Side-chain swaps in a nanobody against an Okeania nuclease-like domain

The target was a Phage-Barnase-EndoU-ColicinE5/D-RelE like nuclease 3 domain-containing protein from an unclassified Okeania, and the sequence used may be just one domain of it. The site combined helical surface with a strand near the C terminus and the loop leading into it.

Target sequence: MLNTFLDFFLGNNPNLVVNAKAVHRGRSLKEELLNLLPTQKQIQEEATFDEVIKWFPEHSDHPDIDKGVVFRKPDSQGEVIIQVFLDKSDRVVRDAHGQVLGRKFVVKKIDDELLETFDNNNVIIVE

Starting nanobody (VHH, 121 residues): QVQLVESGGGLVQAGGSLRLSCAASGFTSRYMTDRWYRQAPGKEREWVAAIRSSGRTTYYADSVKGRFTISRDNAKNTVYLQMNSLKPEDTAVYYCNVLEKPEKGRLKFYWGQGTQVTVSA

Here is the predicted structure of the unmutated complex.
Amino acid sequence: MLNTFLDFFLGNNPNLVVNAKAVHRGRSLKEELLNLLPTQKQIQEEATFDEVIKWFPEHSDHPDIDKGVVFRKPDSQGEVIIQVFLDKSDRVVRDAHGQVLGRKFVVKKIDDELLETFDNNNVIIVE
Amino acid sequence: QVQLVESGGGLVQAGGSLRLSCAASGFTSRYMTDRWYRQAPGKEREWVAAIRSSGRTTYYADSVKGRFTISRDNAKNTVYLQMNSLKPEDTAVYYCNVLEKPEKGRLKFYWGQGTQVTVSA
């Protein structure tokens, strides 16, 4: 079965959703993911590829984790970066307290390799 | 099929040195970064060092800067971690990690089985 949630995050098809019931909620799911994590108050100068990617193995002990996801979103101060884990059903993995297992922060810029990895997408899937 | 084989672990006294190797095979696309991680008992996995596929740019965790050196032999498709001035705190299972970019917007991690490093006082 094609993973329509991942297709939404991999490509230039922002209206794709996980299932038929979620087709009209694709945008709201994206908005919900953006609001699931507190934003760090300190704006960082740069997000580097290595700093972003090393975070996943360091936080991946949860048994339900199937993959990692990096989102980028423009911000007035630069870029918002969001990192979360998904389970095999493409649901966001949460800790024992019900909080999203992930992070969200604002950077003034991203390095060239991270930019190239995003290409013309706003999402990176890390498997 | 992708395979990563670590070697070079063992028991060494504090102040000593070890060189870890990670031989990689079976990749079908160009990979970007080779990394070492470690995990001590009861602790989360910790990033140690990384090297870009070009071999020019290296990165280190603060805890190992100046003591550890990552390098790559492209002809052998092998990544090394030279560990000098070893401390008991460096005791851990060391894992080789390779990051592949099979297509746009996708990254894939591959892991070795790990090699034990034990540093005695």

Every structure here was computed, and every statement about binding was inferred from those models without any measurement. Residues are numbered sequentially along each chain, not by an antibody scheme.

At the outset, the nanobody's CDR3 ran along target residues I125 to E127, hydrogen bonding backbone to backbone, while its other loops and framework faced the helical surface from F49 to E58. Each variant was built on the best design so far, called the template, and compared with it. All swaps are in the nanobody.

The first variant, K104->M/L107->M, was a poorer predicted binder and was dropped. In the template, CDR3 residue K104 formed a salt bridge with target D119, and L107 sat among target F49, I53, T117, I124 and V126. The variant could not be placed reliably on the target, so its contacts were unknown. Methionine lacks lysine's charge and is more flexible than leucine, and either difference could have mattered.

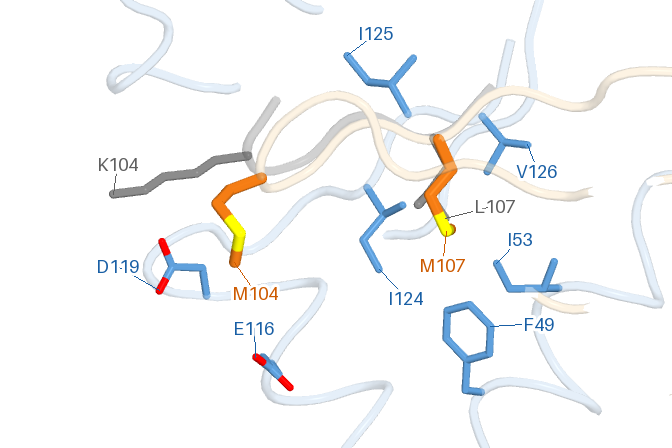
The swaps L107->M and K104->M near target F49, I53, D119 and I124, with old side chains in gray, new ones in orange and target residues in blue. Here and below, any dashes link polar atoms that lie close in one sampled model; a bond that most other predictions lack is treated as absent in the text.

With R52->Y/K104->H, predicted affinity decreased, and the starting design stayed the template. R52 in CDR2 had formed salt bridges with target D50, D111 and E113. Again no trustworthy complex emerged. Tyrosine is uncharged and histidine mostly so, which suggested a cost to removing positive charge opposite acidic residues.

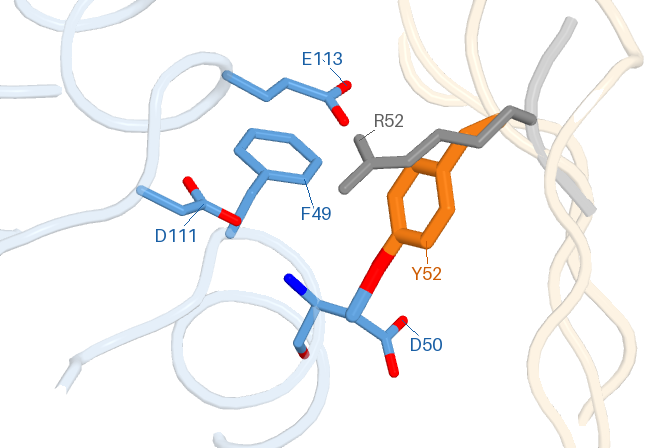
R52->Y with target F49, D50, D111 and E113.

T33->V/Y59->H was predicted to be helpful and became the template. In CDR2, Y59 had rested against target D50, whereas histidine hydrogen bonded to it. In CDR1, T33 had only grazed target F49, D50 and E113, and valine still grazed F49 and D50. The new hydrogen bond was a plausible source of the gain, though neither swap was tried alone.

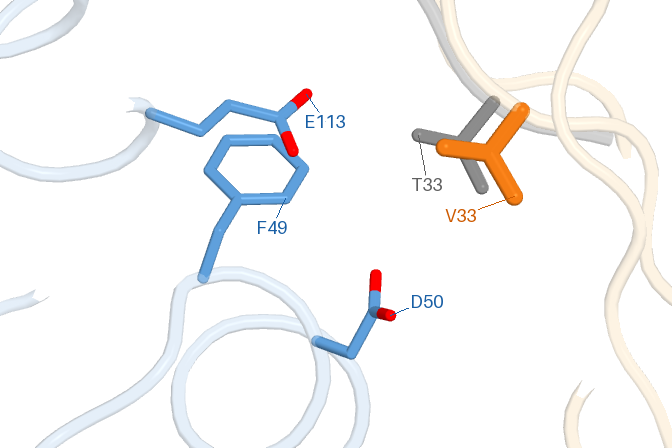
T33->V beside target F49, D50 and E113.

For L107->N/F109->W, predicted affinity decreased sharply, and the pair was discarded. L107 had occupied the hydrophobic patch around target F49, and F109, also in CDR3, had covered target I53, P57 and V126. The variant had no dependable binding mode. A polar amide on a greasy surface, or a larger ring in a confined spot, might have been responsible.

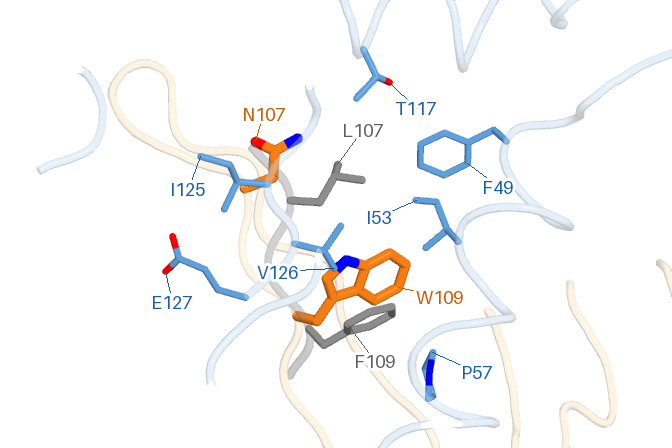
L107->N and F109->W laid onto the earlier design's pose, with target F49, I53, P57 and V126.

The CDR1 pair Y31->V/M32->I gave a better predicted binder and was carried forward. Position 31 made no lasting target contact with either side chain, and I32 leaned on target F49 as methionine had. Elsewhere, nanobody Y37 gained contact with target E58, and nanobody K108 with target E127. Meanwhile nanobody W47 lost its contact with target K54 and its hydrogen bond to E58, and the recent bond from H59 to target D50 disappeared. These mixed changes did not clearly explain the gain.

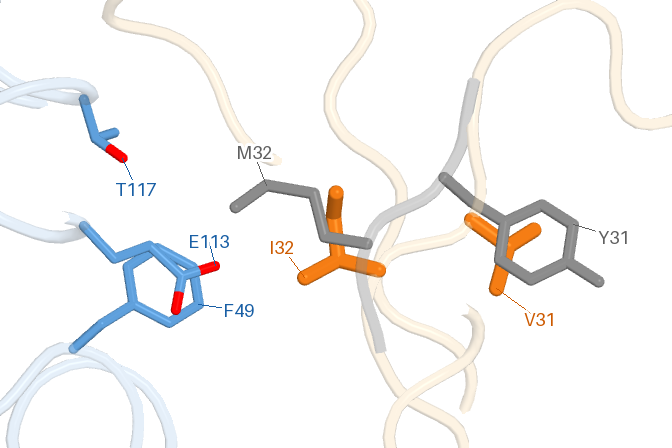
M32->I and Y31->V with target F49, E113 and T117.

K101->S/F109->I was predicted to be very harmful and was not kept. K101 in CDR3 had brushed target E116 and T117, while serine made no steady contact. I109 still met target P57 and V126 and kept the backbone hydrogen bond to E127, but no longer reached I53. The neighbouring K108 also lost its contact with target E127. A shorter, branched side chain probably covered this surface less well than the ring, although the lost lysine may have contributed.

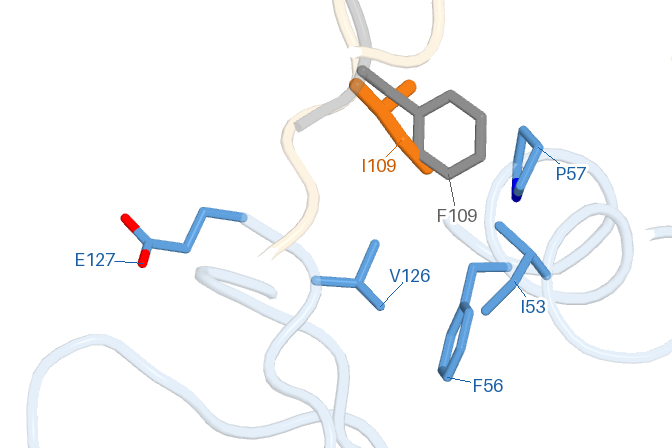
F109->I among target I53, F56, P57, V126 and E127.

Predicted affinity increased with P102->L/G105->N, both in CDR3, and this became the template. P102 had made no steady contact, and leucine only skimmed target E127. G105 had bonded through its backbone to target T117 and I125. Asparagine kept the I125 bond and lost the T117 one, but its side chain lay against target N121 and hydrogen bonded to the backbone of V123. A small polar group seemed to suit this loop edge, though removing the proline could also have helped CDR3 settle.

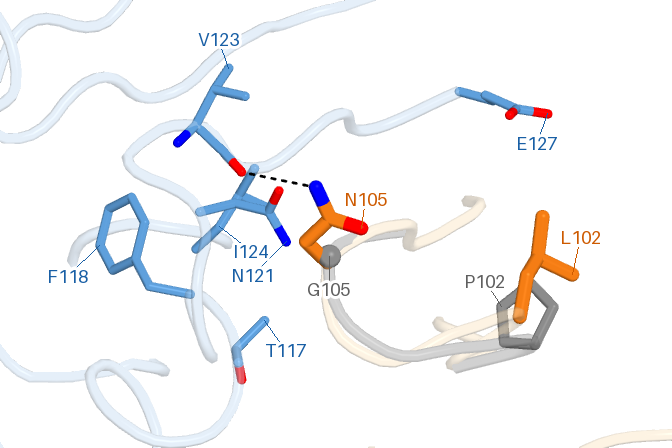
G105->N and P102->L with target T117, N121, V123 and E127.

N97->V/N105->D made a much poorer predicted binder, leaving the template unchanged. N97, at the base of CDR3, had lightly touched target P57, and valine lost that contact. D105 hydrogen bonded to target N121 and kept the backbone bond to I125, but lost the bond to the V123 backbone. Aspartate cannot donate a hydrogen bond as asparagine does, and it brought negative charge to an acidic site. That was a reasonable explanation, but N97->V might have shared the blame.

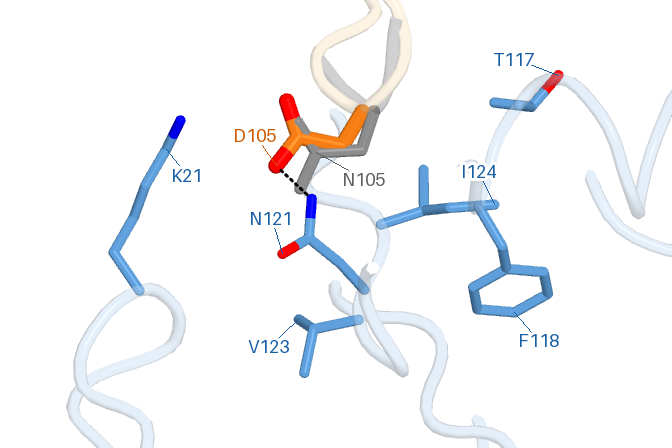
N105->D near target K21, T117, F118, N121 and V123.

R52->L/F109->L caused a large decrease in predicted affinity and was set aside. L52 lay against target E113 but could not replace arginine's salt bridges to D50 and E113. L109 retained target V126 and the backbone bond to E127 while losing I53 and P57. In CDR1, V33 took over the contact with target F49 from I32. Charge pairing and hydrophobic coverage shrank together, so their costs could not be separated.

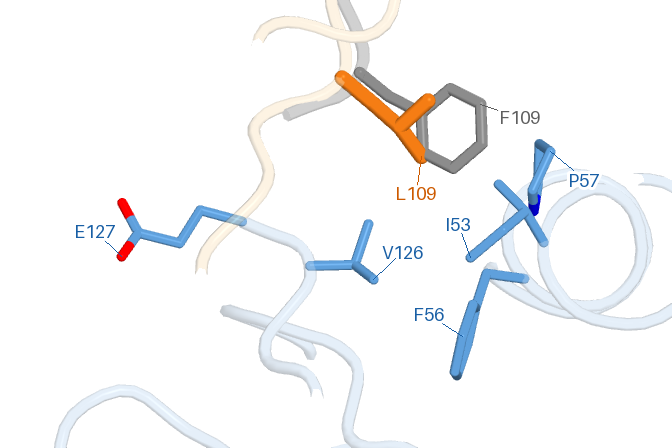
F109->L with target I53, F56, P57, V126 and E127.

K104->Y/R106->W was also predicted to be strongly harmful, and the template stood. Y104 made no stable contact where lysine had paired with target D119. W106 lay across target I125 and E127, giving up arginine's salt bridge to E127. The added aromatic contact apparently did not compensate for removing both positive charges from CDR3.

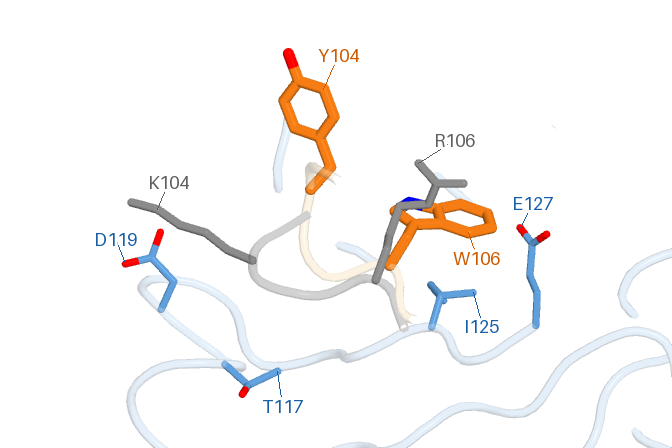
R106->W and K104->Y with target T117, D119, I125 and E127.

R106->M/L107->F was predicted to be harmless but brought no gain, so it was not adopted. M106 traded the salt bridge with target E127 for contact with I125. F107 kept target F49, T117 and I124 and the backbone bonds to I125 and E127, while losing I53 and V126. Nanobody K104 picked up a contact with target E116. Unless the swaps offset each other, the salt bridge at 106 was dispensable and 107 could accept a ring. This cast more suspicion on K104->Y in the previous variant.

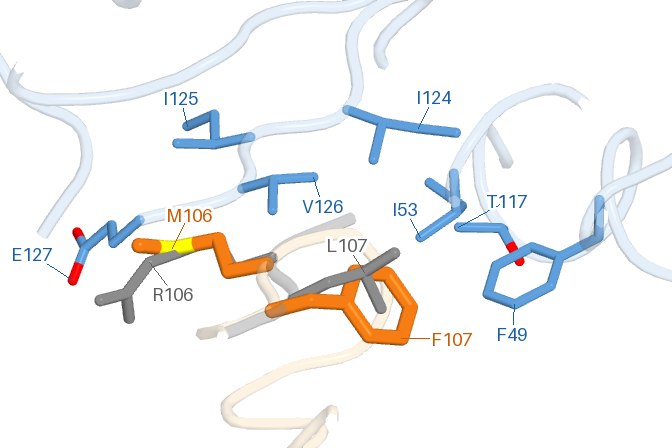
L107->F and R106->M with target F49, I53, I124, I125 and E127.

Predicted affinity fell steeply with R52->N/F109->V, which was rejected. The modelled complex was too uncertain to read contacts from. Asparagine could not supply the charge that R52 had offered target D50 and E113, and valine was probably too small to span target I53, P57 and V126.

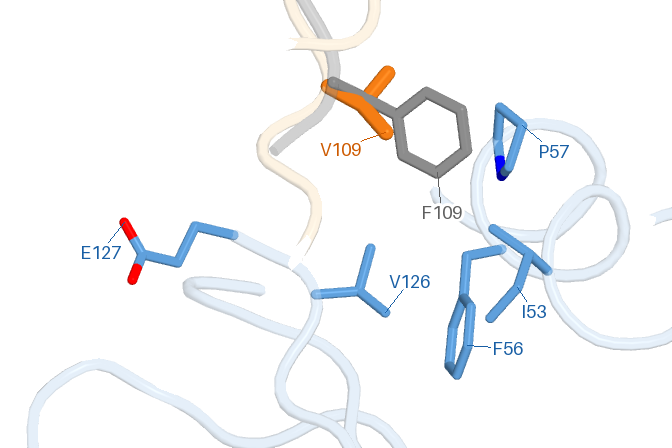
F109->V laid onto the earlier design's pose, with target I53, F56, P57 and V126.

N105->D/F109->Y was a far poorer predicted binder and was likewise dropped. D105 again bonded to target N121 and lost the V123 backbone. Y109 preserved the phenylalanine's contacts, added target F56 and hydrogen bonded to the backbone of I53. Since the tyrosine looked well accommodated and N105->D had appeared in another large loss, aspartate was the likelier culprit. A penalty for burying the tyrosine hydroxyl remained possible.

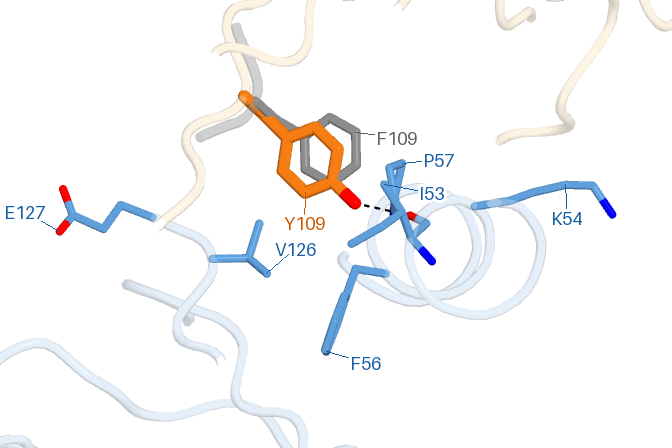
F109->Y among target I53, K54, F56, P57 and V126.

K101->R/N105->S increased predicted affinity and became the template. Where K101 had only brushed target E116 and T117, arginine hydrogen bonded to T117. Serine gave up asparagine's bond to target V123 but bonded to the backbones of T117 and F118 and to N121, with the I125 backbone bond intact. Nanobody L107 lost its contact with target T117. Both new side chains can donate hydrogen bonds, and either could have driven the gain. The result also suggested that aspartate's trouble lay in its charge or inability to donate, more than in losing V123 specifically.

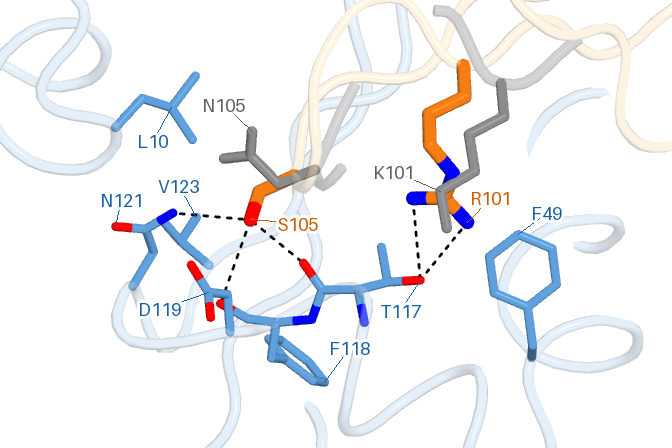
N105->S and K101->R with target T117, F118, D119, N121 and V123.

N97->V/L99->Y was predicted to be markedly harmful and was not retained. V97 again lost the light touch on target P57. Y99 in CDR3 contacted target F49 and I53, just as leucine had. Nanobody I32 lost F49, while nanobody R35 gained a salt bridge with target D50. The contacts did not account for so large a drop. Tyrosine may have crowded the patch, or N97->V, present in an earlier large loss, may have disturbed the base of the loop.

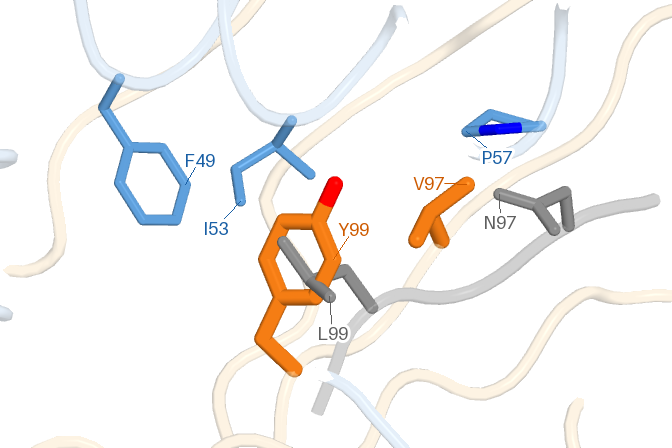
L99->Y and N97->V with target F49, I53 and P57.

The best design overall was the template that emerged from K101->R/N105->S. Relative to the start it carried Y31->V/M32->I/T33->V/Y59->H/K101->R/P102->L/G105->S, and it was a far better predicted binder with a confidently modelled interface.

Final sequence: QVQLVESGGGLVQAGGSLRLSCAASGFTSRVIVDRWYRQAPGKEREWVAAIRSSGRTTHYADSVKGRFTISRDNAKNTVYLQMNSLKPEDTAVYYCNVLERLEKSRLKFYWGQGTQVTVSA

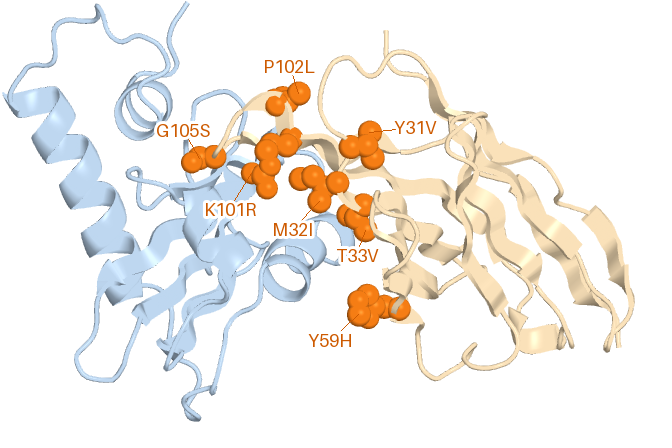
The whole final complex, with the target in pale blue, the nanobody in pale orange and side chains that differ from the start as orange spheres.

For this target, the predictions favored a CDR3 paired backbone to backbone with target I125 and E127, with hydrophobic side chains covering the adjacent patch. Nanobody I32, L99 and L107 converged on target F49, F109 spanned I53, P57 and V126, and framework Y37 and W111 flanked P57. Leucine or phenylalanine suited 107, and phenylalanine remained the safest choice at 109. Around that core, the models favored R52 opposite target D50 and E113, K104 opposite D119, R101 reaching T117, and a small neutral hydrogen-bond donor at 105, such as serine or asparagine. The charge at 106 appeared less important.

The changes to avoid, going by the predictions, were removing the charge at 52 or 104, putting aspartate at 105, shrinking 109, and using asparagine at 107 or valine at 97, with doubt also over methionine at 107 and tyrosine at 99. Since every swap was tried with a partner, these preferences were inferred from patterns across variants.